# A helical minibinder against a putative pre-16S rRNA nuclease

The target is a bacterial protein annotated as a putative pre-16S rRNA nuclease. Its site is mostly helical, with strand and loop residues at the edges, and combines nonpolar patches with many charged side chains, especially arginines.

Target sequence: MLRFEALCVPRAMVVAAIDLGTRRIGLAVSDSEGRVVSPLAVVERRSLSADIEAVHRMLSARQVDRVIVGLPLNMDGGEGRMAILARNFANRLAEHTGIAVELQDERLSSFEARERVAELGGRRRGRKKRPLDALAAAVILETWFEKKRRALPRS

Starting binder, 69 residues: SVARLEEELRGLKEKNRRMRRIAREHLRRAERARDPVAPELREMYEDVKRDNREDERDLEEYIERKRRQ

The predicted pose of the binder on its target:
Amino acid sequence: MLRFEALCVPRAMVVAAIDLGTRRIGLAVSDSEGRVVSPLAVVERRSLSADIEAVHRMLSARQVDRVIVGLPLNMDGGEGRMAILARNFANRLAEHTGIAVELQDERLSSFEARERVAELGGRRRGRKKRPLDALAAAVILETWFEKKRRALPRS
Amino acid sequence: SVARLEEELRGLKEKNRRMRRIAREHLRRAERARDPVAPELREMYEDVKRDNREDERDLEEYIERKRRQ
Repeated sequence: MLRFEALCVPRAMVVAAIDLGTRRIGLAVSDSEGRVVSPLAVVERRSLSADIEAVHRMLSARQVDRVIVGLPLNMDGGEGRMAILARNFANRLAEHTGIAVELQDERLSSFEARERVAELGGRRRGRKKRPLDALAAAVILETWFEKKRRALPRS
Repeated sequence: SVARLEEELRGLKEKNRRMRRIAREHLRRAERARDPVAPELREMYEDVKRDNREDERDLEEYIERKRRQ
């Protein structure tokens, strides 16, 4: 006898996003249904191993099922130093945690814009504050959800 | 090139708009719930707006300088 309640809806998923910077790592997280994206935390970088461990603790505390790491590409699609570091971080995080990790193209990220200004001799006023890094991660996550929703048929 | 920098500026502005919207949504949610962190979230929102304007202005001025060269 089939129970009506045995018809399963696909499992809800908690997704986190990471904005990897040179000095800080921004984290954001979704609710289990992907409706609300929230800045979660900022980690001050120490070493790759320490950074992975700190991030793992935060992901575990929220029972995160998938992580989206921003991949800061040049406008032509090429990879600079930060893209290489982001790939390495993503690989190490996946190895350490066993959580599915996905990279997401960020060709128009605020990180890339600031780096270009510095490369071309521009000066930057002050440092970003910690909450901004977590908000940057939230934008990464929101963009990921928007892409997933656009890939679905309209109901 | 100047064209690439202008495309980067458009991307920066779009990302900044999303950041401001997310910060405002969290502030409003905290205010409706009378959450004691609401004043800190308001400060964050004001900081985001200020930093967004500064970053956009810096890139705009850099692009204008490159156009004159």

At the start, the binder's first helix sets M19, I22 and A23 against the patch formed by target L132, L135, A138 and V139, while binder R18 and R21 pair with target E142. The second helix meets target L120, R125, P131 and L132. Every structure and binding outcome here is a prediction, with no measured affinity behind it. Each candidate is compared with its parent, the best design so far.

## K15T and A23I

With K15T and A23I, the candidate ranks lower, and the parent stays. Binder K15 only grazes target S109, S110 and V139, while A23 rests on target L135. Both replacements are β-branched, which helices tend to disfavor, but the candidate cannot be placed reliably, so the cause is uncertain.

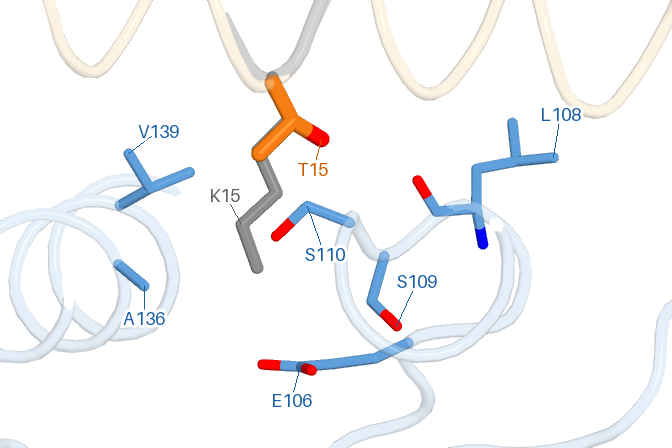
K15T laid onto the parent's pose near target S109, S110 and V139, with the old side chain gray, the new one orange and target residues blue. Each close-up shows one of several predicted models, with close polar atoms joined by dashes; the discussion ignores those that don't recur across predictions.

## E8L and K15L

The pair E8L and K15L ranks far higher. The binder shifts, and L8 trades a salt bridge with target R116 for packing on target S109, E112 and A113. Where lysine made little contact, L15 settles against target S110, F111, R114 and V139. Leucine plausibly suits this partly nonpolar surface better, though neither mutation is tested alone. Both carry forward.

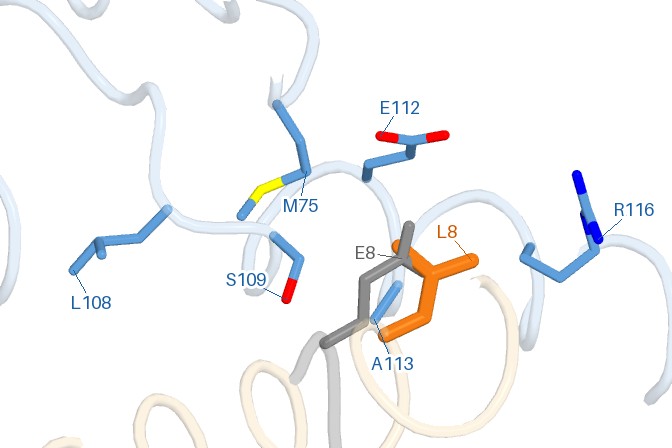
E8L beside target S109, E112, A113 and R116.

## L8V and L12Q

Together, L8V and L12Q are predicted to be harmful and are not kept. The shorter V8 meets target L108 instead of leucine's partners, and Q12 puts a polar group by target A113. Binder L15 also loses target R114, suggesting a looser fit along the first helix.

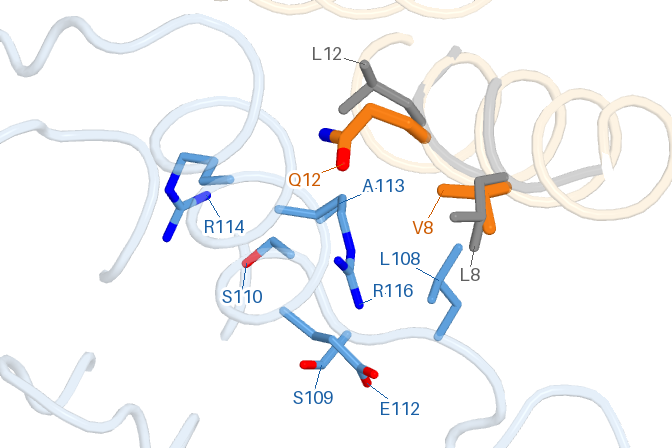
L8V and L12Q with target L108, E112 and A113.

## R29M and L59P

Combining R29M with L59P ranks lower than the parent. Both positions keep their partners, target V36 and V117 respectively, although binder D55 comes away from V117. Proline cannot donate a backbone hydrogen bond, so a disturbed second helix is a reasonable suspicion.

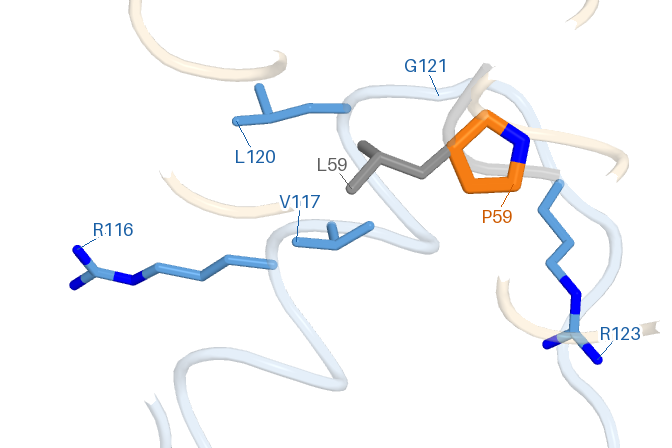
L59P near target R116, V117 and L120.

## G11L and R18Y

G11L with R18Y is predicted to be severely damaging. In the parent, G11 lies close to target S109 and S110, and R18 forms salt bridges with target E142 and E146. Leucine may not fit where glycine does, and tyrosine lacks the charge, but there is no trustworthy model of this complex to check either idea.

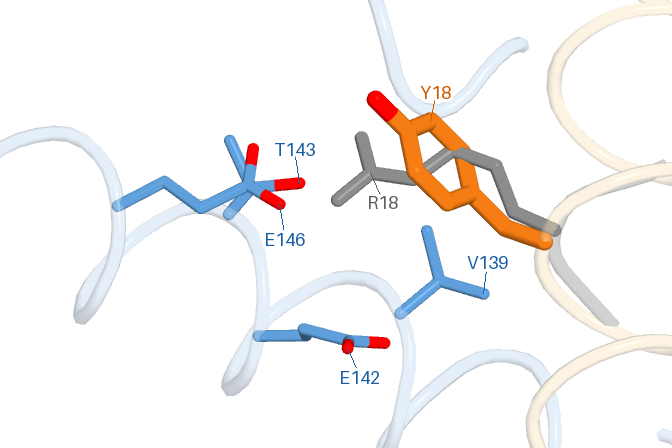
R18Y with target V139, E142, T143 and E146.

## L12Y, L15Y and D58N

The set L12Y, L15Y and D58N is predicted to be tolerated, ranking about level, and the parent stays. In a shifted pose, both tyrosines lie against target R114, and Y15 hydrogen-bonds to the backbone of target S109. N58 gives up a salt bridge with target R124 and touches target G121. The shift seems to make room for the rings.

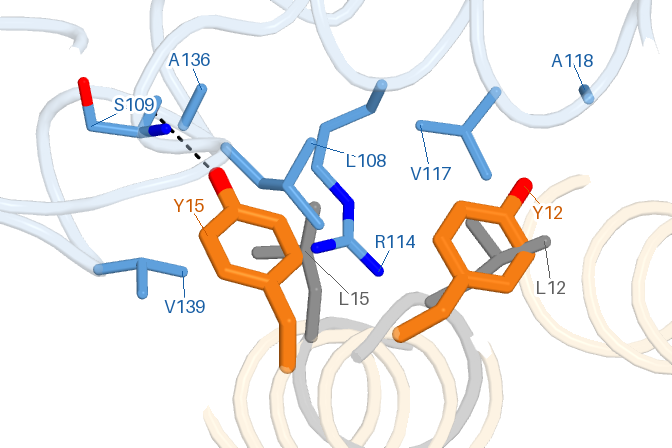
L15Y and L12Y among target S109, R114, V117 and V139.

## R21Y, M44W and D55F

A candidate carrying R21Y, M44W and D55F ranks far lower. Y21 loses the salt bridge to target E142. On the second helix, W44 reaches target P39 and L135, and F55 covers target R114, V117 and A118. This extra packing may fail to repay the lost charges, or may push the first helix away, since binder L12 and A23 lose their former partners.

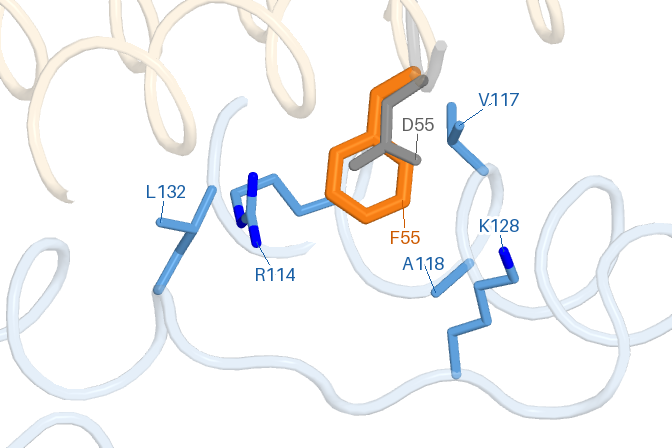
D55F beside target R114, V117 and A118.

## L8Y and A23F

With L8Y and A23F, the binder is predicted to bind much more weakly. Y8 spreads across target M75, L108, A113 and R116, F23 stays on target L135, and binder R4 loses its salt bridge to target E112. The contacts hardly explain so large a drop; crowding by either ring is possible.

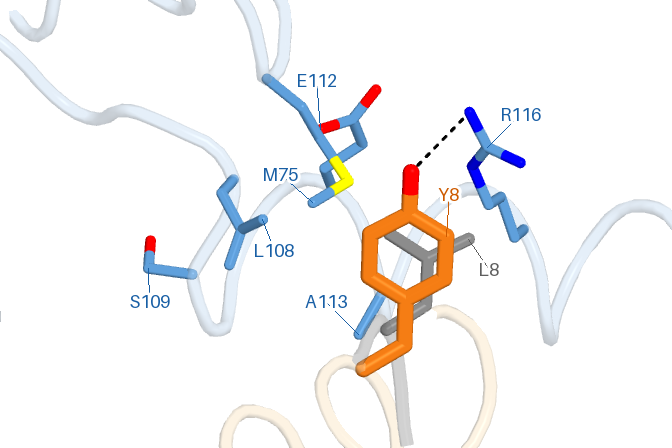
L8Y with target M75, L108, A113 and R116.

## R18H, R21K and R29L

R18H, R21K and R29L together rank lower. K21 still pairs with target E142, and L29 still rests on target V36. The clearest change is at H18, where hydrogen bonding to target E142 replaces salt bridges with E142 and E146. That may contribute, but it does not establish that those bridges are needed.

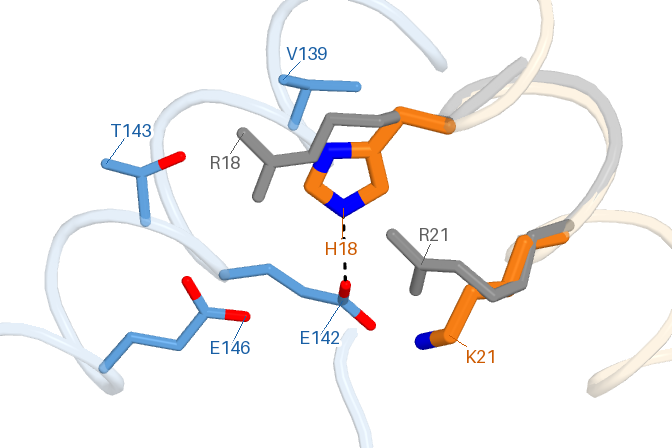
R18H and R21K near target V139, E142 and E146.

## L8E, E25D and D47Q

L8E, E25D and D47Q are predicted to be advantageous as a group and enter the new parent. E8 recovers the salt bridge with target R116, despite sitting near the like charge of target E112. D25 has no lasting contact, and Q47 only brushes target P131. Elsewhere, binder L5 gains packing on target R116, and binder E54 and D55 pair with target R125 and R130. Better overall charge matching may account for the gain.

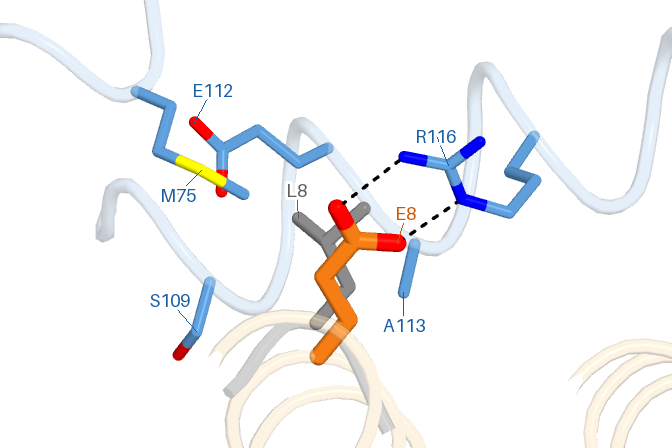
L8E beside target E112, A113 and R116.

## E8Q, L15H and L59F

Introducing E8Q, L15H and L59F is predicted to be harmful. Q8 exchanges the salt bridge with target R116 for a hydrogen bond to target E112, and the more polar H15 loses target S110 and V139. F59 packs more broadly, on target A113, R116 and V117, apparently without making up the difference.

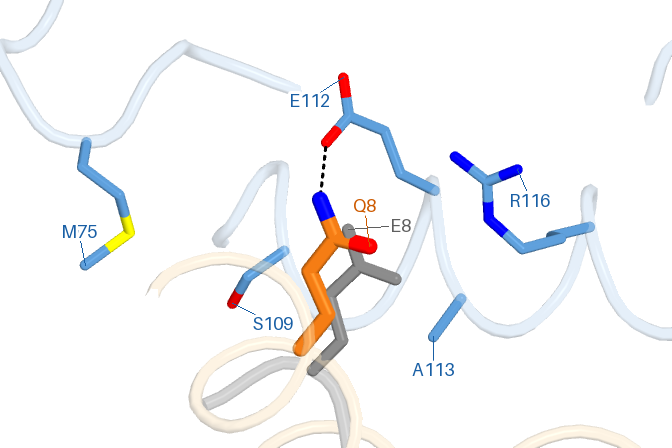
E8Q with target S109, E112 and R116.

## E8L and M19F

E8L paired with M19F ranks far lower. L8 keeps target A113 but cannot form the salt bridge to target R116. F19 adds target R114 and V139 to methionine's partners, while binder L5, L12 and A23 lose contacts. Since an earlier parent accommodates L8, the rigid ring at 19 is a plausible suspect, though it is not isolated.

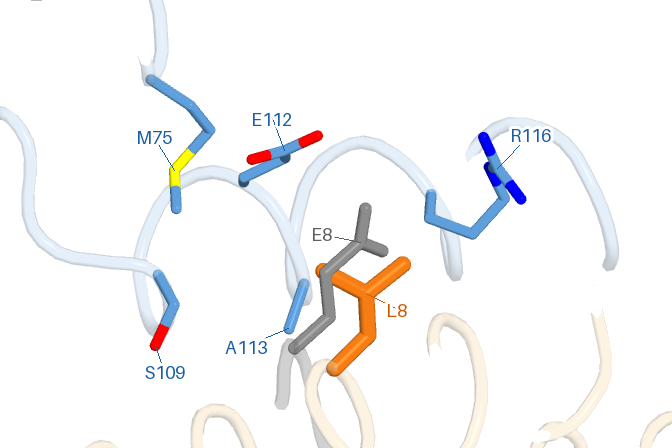
E8L near target E112, A113 and R116.

## L15M, R21K and Q47H

The mutations L15M, R21K and Q47H are predicted to be harmless but bring no gain, so the parent stays. M15 retains target V139, while K21 and H47 only skim target E142 and K128. Binder H26 gains a hydrogen bond to the backbone of target V37. A firm salt bridge at 21 appears dispensable in this setting.

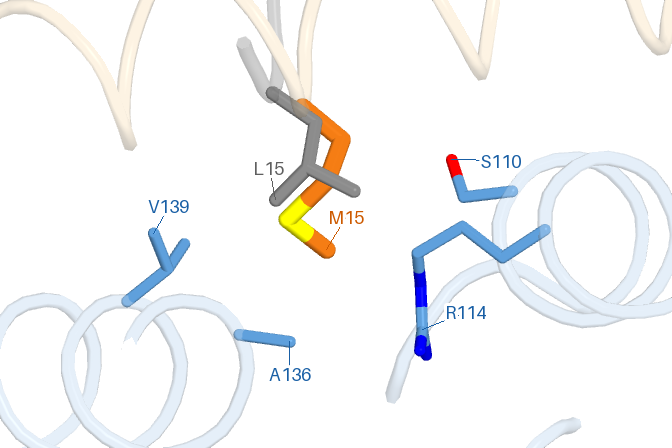
L15M among target S110, R114 and V139.

## E14A and Q47A

Trimming side chains with E14A and Q47A leaves the ranking about the same, and neither is kept. In the parent, E14 and Q47 make only glancing contact with target R107 and P131, and the alanines make none that persists. Both positions seem peripheral.

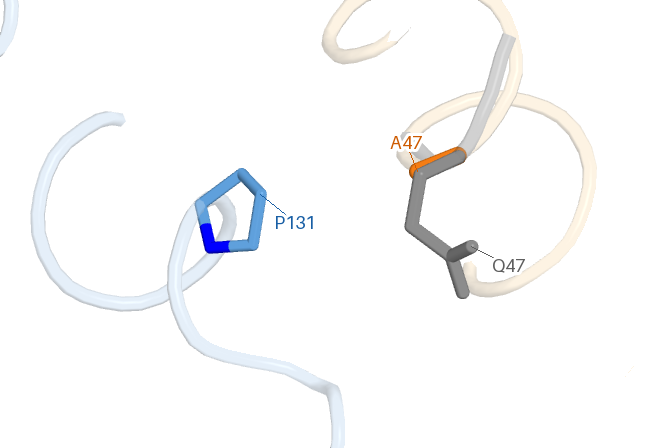
Q47A beside target P131.

## R18K and H26N

With R18K and H26N, the candidate is predicted to bind more tightly and becomes the parent. K18 keeps its packing on target V139 but drops arginine's polar links to target E142, T143 and E146. N26 hydrogen-bonds to the backbone of target V37, and binder M44 takes up target P39, formerly histidine's partner. A short amide may suit that strand well, although the credit belongs to the pair.

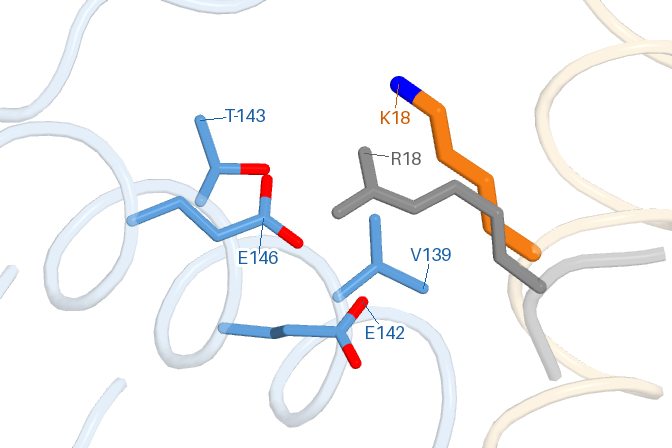
R18K with target V139, E142, T143 and E146.

## L12V, L15R and I22V

The combination of L12V, L15R and I22V is predicted to be very damaging. The binder shifts: V12 scarcely reaches target A113, R15 leaves target R114 and V139 for L108 and S110, and V22 loses target L135 and A138. Shorter nonpolar side chains and a positive charge near target R114 probably undermine the central packing.

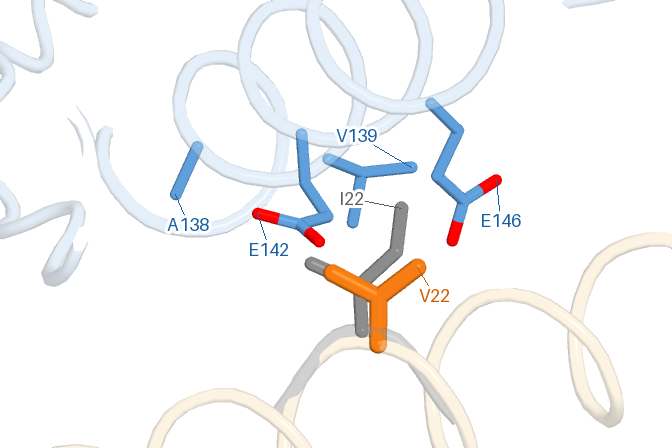
I22V near target A138, V139 and E142, with the parent laid onto the new pose.

## R10E, L12W and M19D

R10E, L12W and M19D rank far below the parent. R10E should relieve repulsion from target R107, but W12 brings much more bulk toward target A113, and D19 puts a charge where methionine lies on target L132, L135 and A136. Burying that charge would likely be costly, though no dependable binding mode emerges to show it.

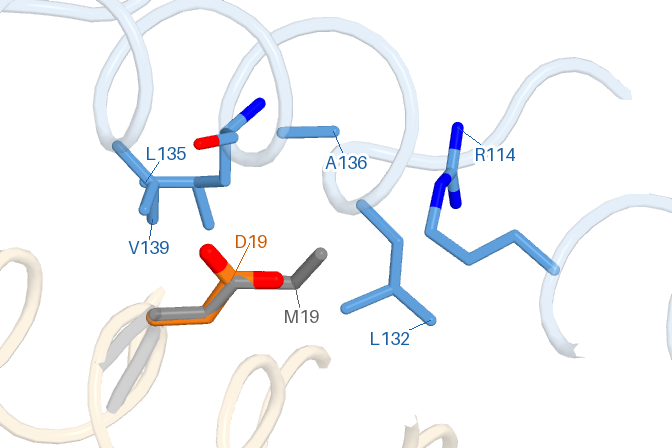
M19D laid onto the parent's pose among target R114, L132, L135 and A136.

## L12M and A23Y

L12M with A23Y is predicted to bind far more weakly. The parent's L12 sits on target A113, and A23 just reaches target L135. The candidate's placement is too uncertain to interpret, but tyrosine may be too large here: every candidate that enlarges position 23 ranks lower, always alongside another mutation.

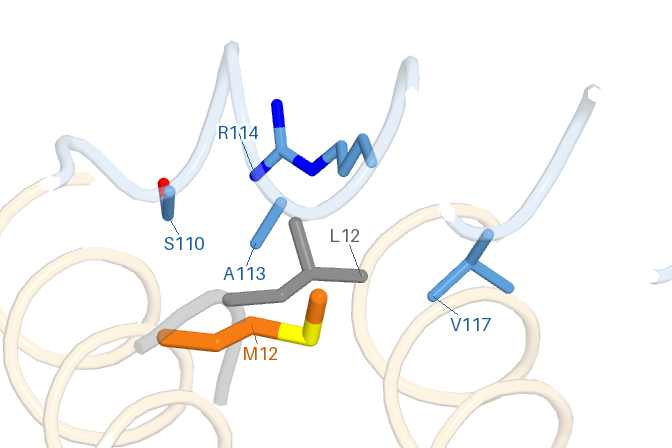
L12M near target S110, A113, R114 and V117.

## The final design and what the target favors

The best design overall is the candidate that adds R18K and H26N. It ranks far higher than the start, has a confidently predicted interface, and differs from the start by K15L, R18K, E25D, H26N and D47Q.

Final sequence: SVARLEEELRGLKELNRKMRRIARDNLRRAERARDPVAPELREMYEQVKRDNREDERDLEEYIERKRRQ

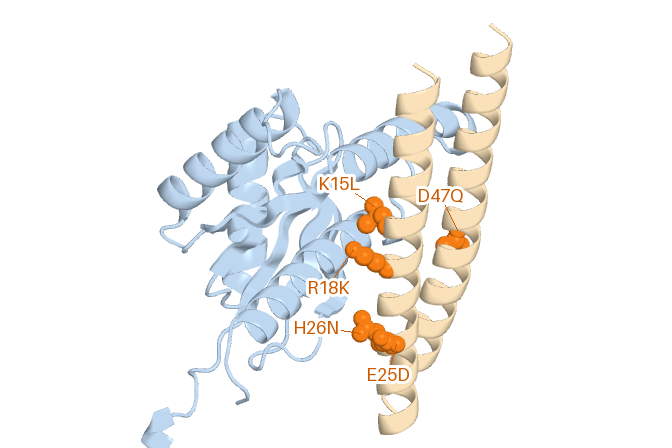
The whole final complex, with the target pale blue, the binder pale orange and side chains that differ from the start as orange spheres.

The predictions favor a nonpolar stripe on the binder's first helix: L12 on target A113, L15 on target R114 and V139, and M19 and I22 on the patch around target L135. Position 15 also accepts methionine or tyrosine, whereas candidates with threonine, histidine or arginine there rank lower. Because mutations always come in groups, these individual preferences are inferences.

Around the stripe, the predictions favor polar partners: glutamate at 8 for target R116, asparagine at 26 for the backbone of target V37, and lysine at 18 lying along target V139. Arginine or lysine suits position 21, near target E142. On the second helix, M44 and V48 cover target P131, while acidic D51, E54, D55 and D58 face target R124, R125 and R130. Binder positions 14 and 47 look permissive.

The predictions argue against enlarging G11 or A23, placing a charge or a ring at 19, shortening the side chains at 12 and 22, and putting proline in the second helix. Extra aromatic contact brings no predicted gain in this series; the site appears to prefer moderate nonpolar side chains at its center and matched charges at its rim.